# Side-chain requirements of a minibinder against nitrogen regulatory protein P-II

A phenylalanine on a loop of nitrogen regulatory protein P-II was the most distinctive residue of the target site, with four hydrophobic side chains of a 92-residue minibinder gathered around it.

Target sequence: MKNIVLKGLIIYVKENNFNAVKQILIDNQVGGITHFDIMGQGPLDREATERIVQGYKTGEKYTPEFARRTRIETIVDDAKAEVIIDALKKDEHIKGKIFTFNVGESHDL

Starting binder: HNNMKYEVRIFLPSSEILPEYTVYLENKDELDELFSILNKEDIEEKIDELAEFISEHSGEDEDEVREILEELFIKSPKDSWVFLRIIPLEEQ

Folding the sequences together gives this model.
Amino acid sequence: MKNIVLKGLIIYVKENNFNAVKQILIDNQVGGITHFDIMGQGPLDREATERIVQGYKTGEKYTPEFARRTRIETIVDDAKAEVIIDALKKDEHIKGKIFTFNVGESHDL
Amino acid sequence: HNNMKYEVRIFLPSSEILPEYTVYLENKDELDELFSILNKEDIEEKIDELAEFISEHSGEDEDEVREILEELFIKSPKDSWVFLRIIPLEEQ
Repeated sequence: MKNIVLKGLIIYVKENNFNAVKQILIDNQVGGITHFDIMGQGPLDREATERIVQGYKTGEKYTPEFARRTRIETIVDDAKAEVIIDALKKDEHIKGKIFTFNVGESHDL
Repeated sequence: HNNMKYEVRIFLPSSEILPEYTVYLENKDELDELFSILNKEDIEEKIDELAEFISEHSGEDEDEVREILEELFIKSPKDSWVFLRIIPLEEQ
């Protein structure tokens, strides 16, 4: 048997992109998908907020935008991870961020 | 809503590290405080207050949290994200 290199995928997308991401994962035969709602703020959100806040620096209360997103998690082999990431990047409508991490062994309980 | 407690999971991913913290908040005012800290314009003030907040509500060591926050917000500001999973807890 070959040794399988496992990658964890953490995918953050706008909530209306969930079904598109899910379909890409299903098309690549991932074993399982975990997802939940989350609030997120990225560097571009902070950059836009900084410009607005500097324009209105008069003691006004201001909240940078935390946007509703979906966090999607799956564990796949390295080859599938590469294919999935490429597919996500090619989809013009999916906006967000993906992070990967190395996974050790898996064991069934 | 002062009786509503929260479990908040704070994810601070970047291209290099994926730290996360879990804080337990007693009421909505503490949740509002967390957002107020995260929305601060002054980055060093934000880091100081966030490290203290996380330490107080999670038991993590404040200096260790501060070091991670500095890595994210000062050294890699264009590569860092903040995600919050807010879980309201039922009163027991």

That residue, target F66, met F35 and L38 from the binder's first helix and V82 and L84 from its third strand. The same strand paired through backbone hydrogen bonds with target M39 and Q41, while binder W81 lay against a broad patch including target P43, R69, K97 and F99.

All structures were computed, and the effect of each replacement was judged from how a prediction rated the interface, with nothing measured. Each candidate was made from, and compared with, the best design so far, called the template. Replacement positions always refer to the binder.

(1) The first candidate combined F to M at position 35 with N to E at position 39, both in the first helix. F35 had rested on target F66, and N39 on target T63 and P64. The predicted effect was strongly negative. No reliable complex emerged, possibly because methionine could not reproduce the packing of two aromatic rings, although neither replacement was tested alone.

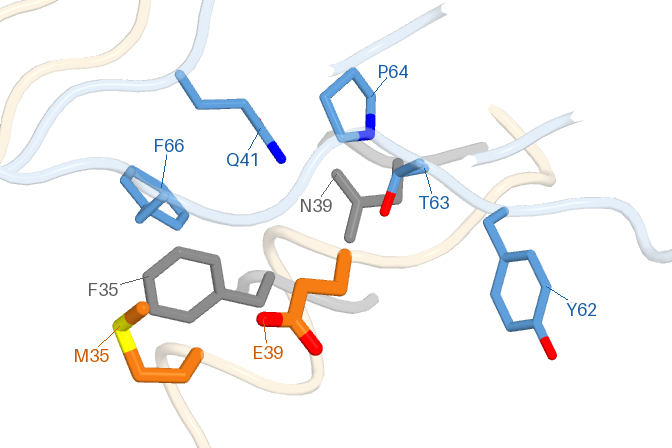
F to M at position 35 and N to E at position 39 near target T63, P64 and F66, with old side chains gray, new ones orange and target residues blue. In every panel, a dashed line is a polar contact in that particular model; the text counts only contacts that most of the models share.

(2) N to E at position 39 was next paired with P to D at position 13, a loop proline that had touched target F99. Again the predicted effect was strongly negative, and the binder could not be placed with confidence. A carboxylate was plausibly a poor substitute for a nonpolar ring against phenylalanine.

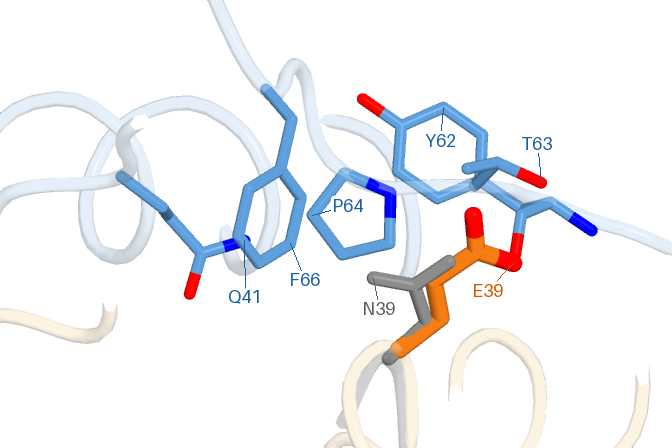
N to E at position 39, beside target T63, P64 and F66.

(3) The same replacement at position 39 was then joined by F to A at position 83, where the third strand had presented a ring to target Y12, I38, G40 and R69. The predicted effect was strongly positive, and this candidate became the template. A83 kept only target Y12 and I38, and E39 now lay against target F66. Binder P13 and W81 gained target Y12, while binder F11 moved from target I38 to F36. The smaller side chain may have let its neighbours settle around the paired strands, though the credit could not be divided. Since E39 was tolerated here, suspicion for the earlier losses shifted toward its partners.

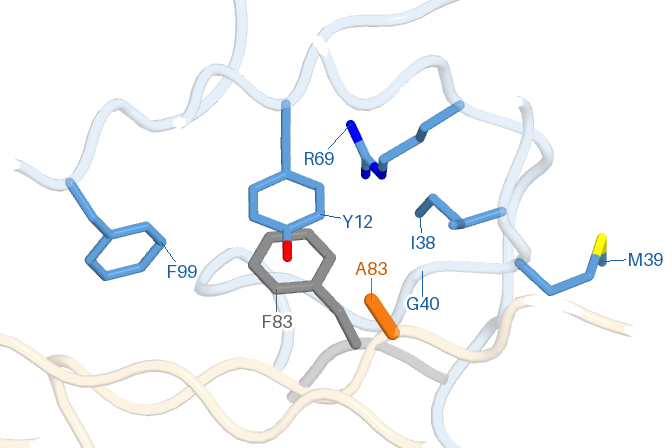
F to A at position 83, among target Y12, I38, G40 and R69.

(4) V to Q at position 82 and L to D at position 84 altered the two strand residues that touched target F66 and bonded to the backbone of target Q41 and M39. The pair had a large negative predicted effect and gave no dependable pose. Polar groups probably disrupted the hydrophobic cluster that sheltered the strand pairing.

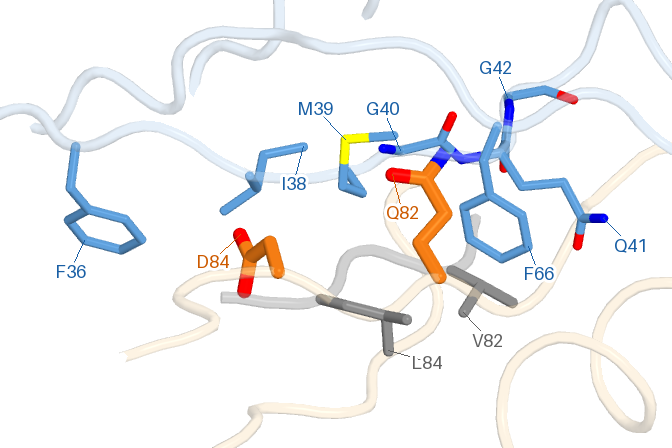
V to Q at position 82 and L to D at position 84, near target M39, Q41 and F66.

(5) L to A at position 50, in the second helix, accompanied S to A at position 80, in a loop. Neither residue had a stable target contact in the template. The predicted effect was positive, and both replacements were carried forward. A50 still made no steady contact and A80 only grazed target Q41 and G42, but the pose shifted. Binder E16 gained a backbone hydrogen bond to target R71 and contact with F101, and binder I17 reached target E73, while binder P13 and L18 each lost a contact. Any benefit seemed indirect, as the alanines' own contacts did not explain it.

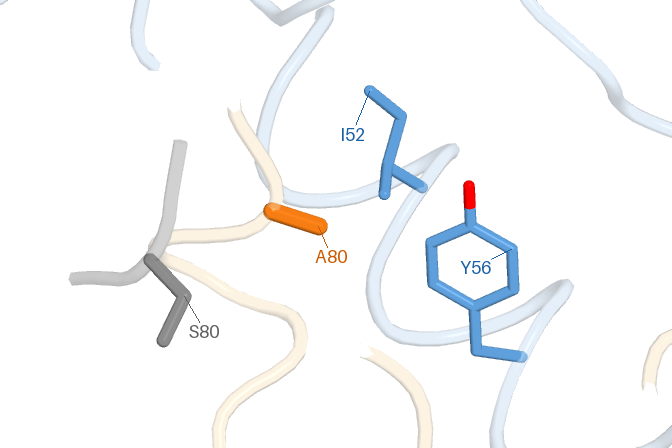
S to A at position 80, shown with target I52 and Y56.

(6) M to Q at position 4, a loop site without a lasting target contact, was combined with P to D at position 13, which removed the proline lying on target F99. The predicted effect proved strongly negative, leaving the binding mode unresolved. Position 13 was the likelier cause, being the one at the interface.

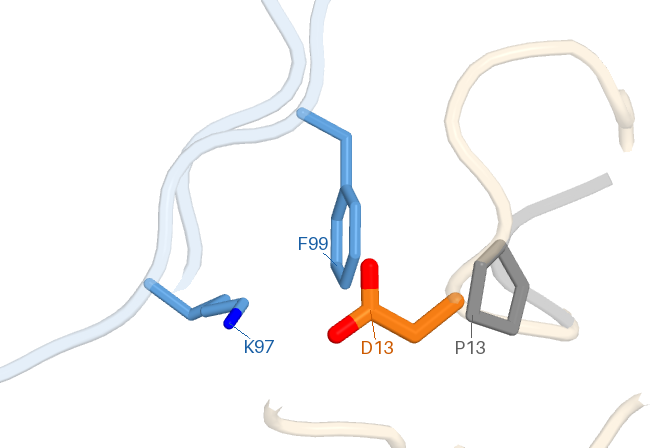
P to D at position 13, near target K97 and F99.

(7) P to D at position 13 recurred with K to H at position 40, a loop residue whose backbone had bonded to target T63. A strongly negative predicted effect followed, with no trustworthy pose. Histidine could in principle have made the same backbone bond, which again pointed to the aspartate.

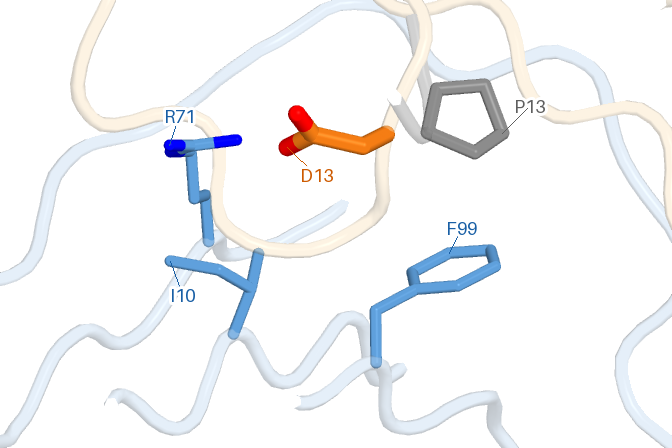
P to D at position 13, with target I10, R71 and F99.

(8) Another candidate joined P to D at position 13 with F to M at position 35. The proline had touched target F99, and the phenylalanine target M39 and F66. Their joint predicted effect was strongly negative. The complex was poorly defined, perhaps because ring packing was weakened on two separate patches.

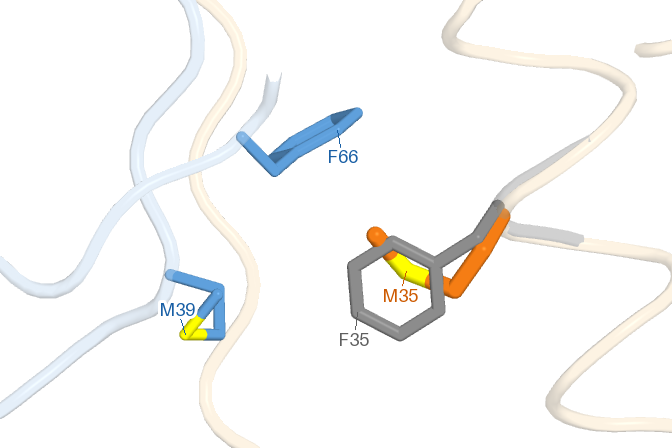
F to M at position 35, beside target M39 and F66.

(9) V to A at position 82 trimmed a side chain facing target F66, while A to L at position 83 enlarged one facing target Y12 and I38. The predicted effect was large and negative, and no convincing arrangement was found. Lost packing on one face of the strand, crowding on the other, or both could have been responsible.

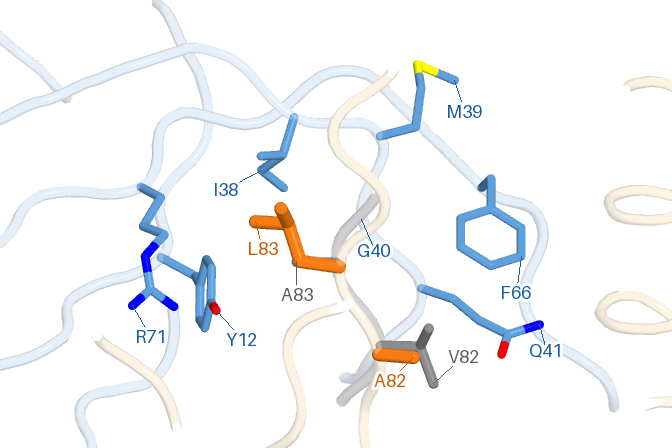
V to A at position 82 and A to L at position 83, near target Y12, I38 and F66.

(10) E to Q at position 41 neutralized a loop residue that had touched target K61, and A to Q at position 83 replaced the methyl group against target Y12 and I38. This gave a strongly negative predicted effect and an uncertain placement. Glutamine at position 83 may have been too long and polar, though a lost attraction to the lysine could have contributed.

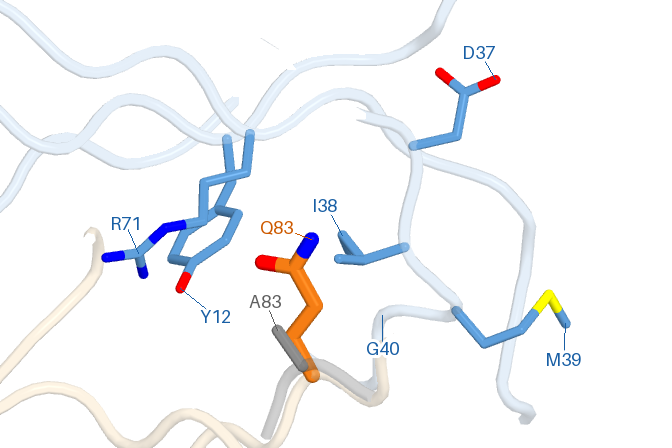
A to Q at position 83, beside target Y12 and I38.

(11) E to D at position 39 shortened a residue that had both touched target F66 and bonded to its backbone. A to F at position 83 restored the original ring by target Y12 and I38. The predicted effect was strongly negative, with no credible complex. Because the starting binder had docked with F83, bulk alone seemed an incomplete explanation, and aspartate may also have fallen short of the target backbone.

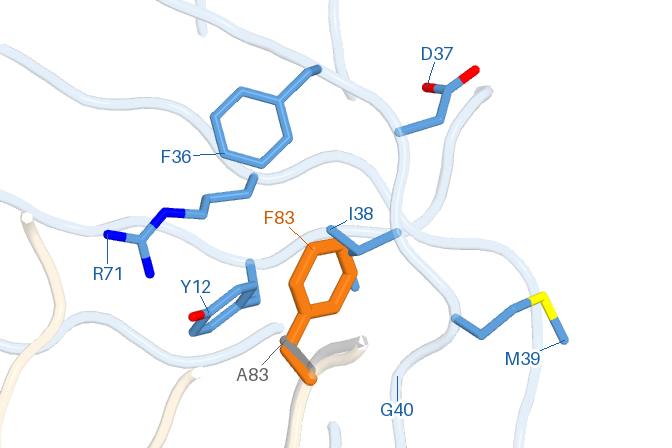
A to F at position 83, among target Y12, I38 and G40.

(12) E to L at position 16 and E to Y at position 39 replaced two glutamates, the first engaged with target R71 and F101, the second with target F66. Together they had a strongly negative predicted effect. Y39 preserved both F66 interactions and added target E65, while L16 kept its backbone bond but moved from target F101 to F99. Contacts with target E73, K61 and Y56 disappeared elsewhere, suggesting that local fit came at a wider cost.

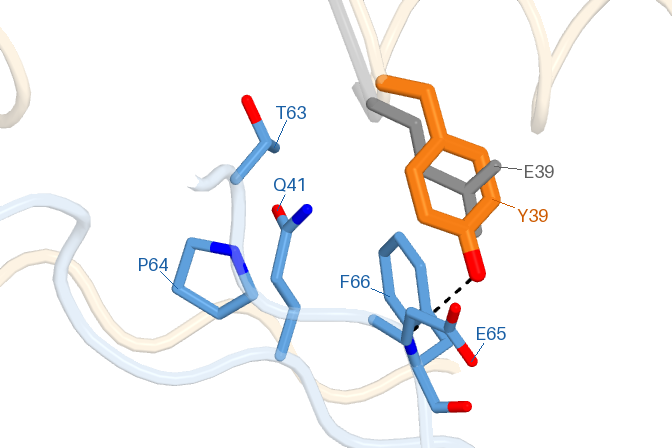
E to Y at position 39, beside target E65 and F66.

(13) E to Y at position 16, again the residue on target R71 and F101, came with K to Y at position 46, a second-helix lysine that had bonded to target Y56. The predicted effect was essentially neutral, so the template was retained. Y16 kept both interactions, implying that a negative charge was dispensable there, and Y46 bonded to target Q41 instead. New contacts with target R46 may have offset losses at T63 and Y56.

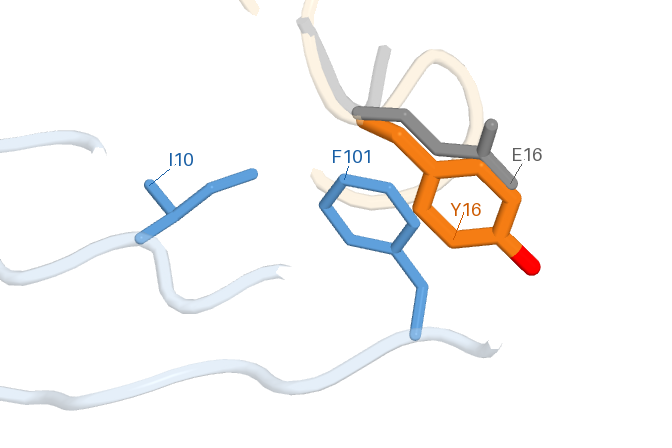
E to Y at position 16, near target I10 and F101.

(14) F to L at position 73 changed a third-helix residue resting on target Y56, and K to T at position 78 changed a loop residue whose backbone had bonded to target K97. The predicted effect was strongly negative, and the docking became unreliable. Leucine may have covered the tyrosine less well, or the branched threonine may have distorted the loop.

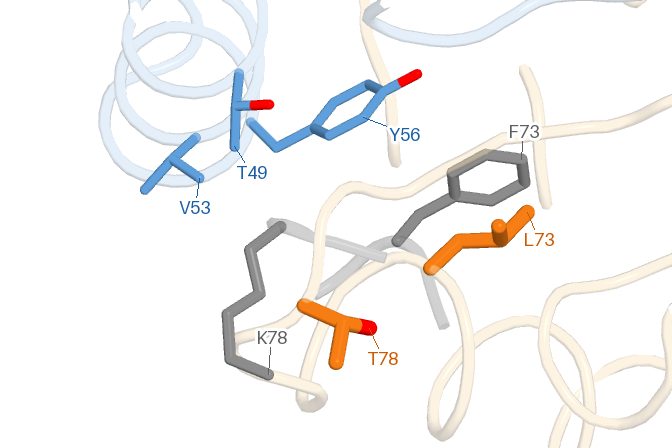
F to L at position 73 and K to T at position 78, near target T49, V53 and Y56.

(15) F to Y at position 35 added a hydroxyl to the ring against target M39 and F66, while K to I at position 46 removed the amine bonded to target Y56. The result was a strongly negative predicted effect without a well-defined pose. Either burial of the hydroxyl or loss of the hydrogen bond could have accounted for it.

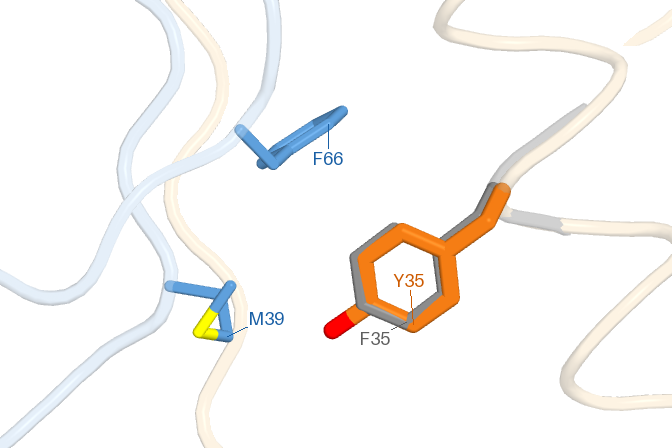
F to Y at position 35, beside target M39 and F66.

(16) E to P at position 16 altered the loop at target R71 and F101, and E to K at position 41 reversed the charge next to target K61. Here the predicted effect was negative. P16 kept the backbone bond, presumably through its carbonyl, but lay on target F99, which binder P13 no longer touched. K41 only brushed target K61 and T63. Loop rearrangement and charge repulsion were both plausible causes.

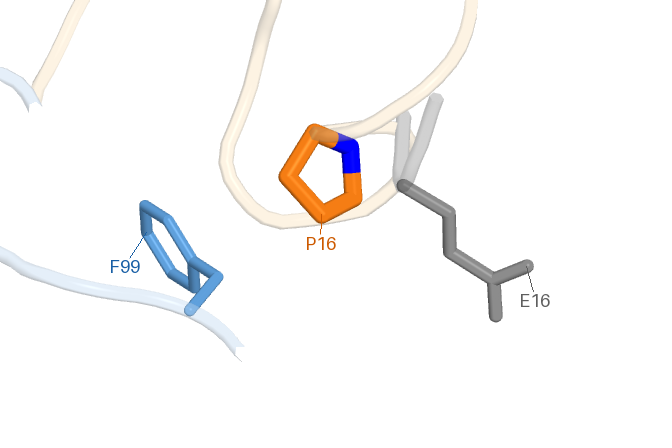
E to P at position 16, with target F99.

(17) D to E at position 79 lengthened a loop residue that had formed a salt bridge with target K97 and touched F99. A to V at position 80 enlarged its neighbour, which had skimmed target Q41 and G42. The predicted effect was strongly negative. Neither new residue held a contact, and the shifted binder lost the interactions of its E16 and I17. Since the charge was conserved, the loop probably depended on side-chain size and shape.

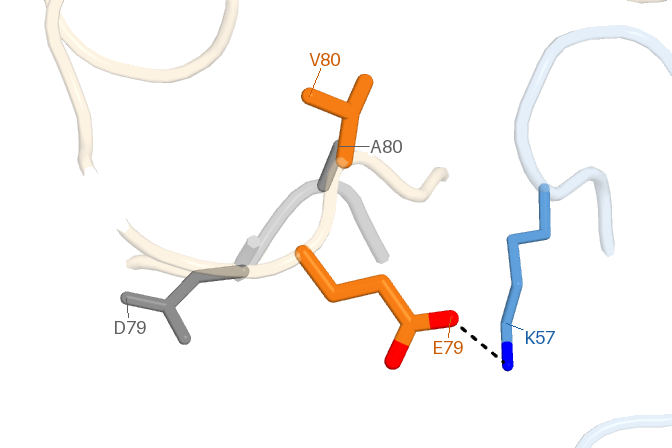
D to E at position 79 and A to V at position 80, with target K57.

(18) F to E at position 35 and A to R at position 83 placed charges where the template had met target M39 and F66, and target Y12 and I38, respectively. A large negative predicted effect resulted, and no pose was secure. Both largely nonpolar patches were probably unable to compensate for stripping water from a charged group.

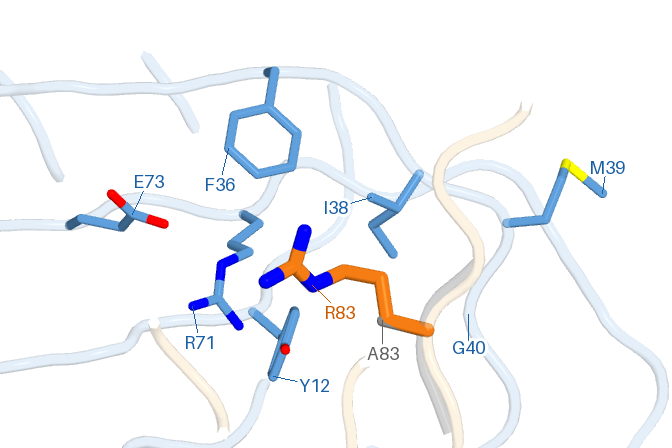
A to R at position 83, among target Y12, I38 and R71.

(19) F to I at position 11 replaced a first-strand ring lying on target F36 and R71, and K to L at position 78 changed the residue bonded through its backbone to target K97. The predicted effect was strongly negative. I11 retained only target F36, L78 exchanged its bond for contact with target V53, and binder E16 and I17 lost their hold on target R71, F101 and E73. The ring may have helped position the arginine, but its role was not isolated.

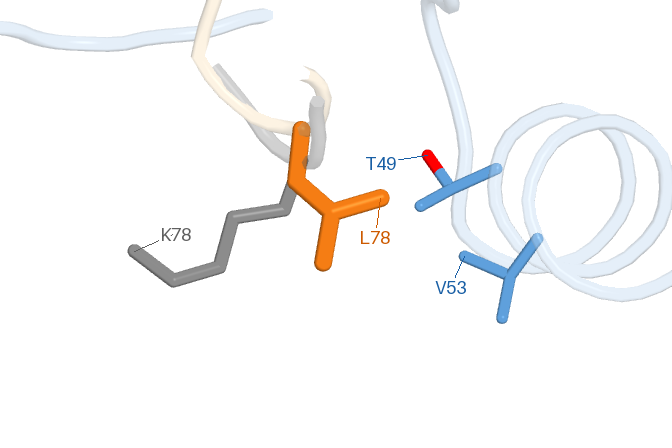
K to L at position 78, near target T49 and V53.

The best design overall was candidate 5, which was predicted to be far better than the start and had a confidently modelled interface. It carried N to E at position 39, L to A at position 50, S to A at position 80 and F to A at position 83.

Final binder: HNNMKYEVRIFLPSSEILPEYTVYLENKDELDELFSILEKEDIEEKIDEAAEFISEHSGEDEDEVREILEELFIKSPKDAWVALRIIPLEEQ

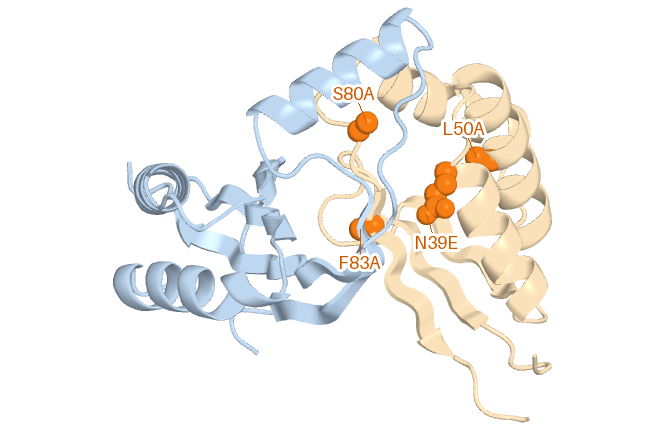
The final complex, with the target pale blue, the binder pale orange and side chains that differ from the start as orange spheres.

Because replacements always came in pairs, the preferences of single positions remained inferences. The predictions favored a binder strand paired with target M39 and Q41, with hydrophobic V82 and L84 facing target F66 and a small alanine at position 83 facing target Y12 and I38. Binder F35 and L38 completed the cluster around F66, and glutamate at position 39 reached its backbone. Binder W81, never varied, contacted the broadest patch.

Around this core, the predictions favored rings at binder positions 11, 13 and 73, against target F36, F99 and Y56 respectively. They also favored aspartate at position 79 for target K97, a small residue at position 80, and glutamate or possibly tyrosine at position 16 to reach target F101. They disfavored candidates that brought polar or charged groups into the hydrophobic core, enlarged position 83 or the loop at positions 79 and 80, or put aspartate in place of binder P13.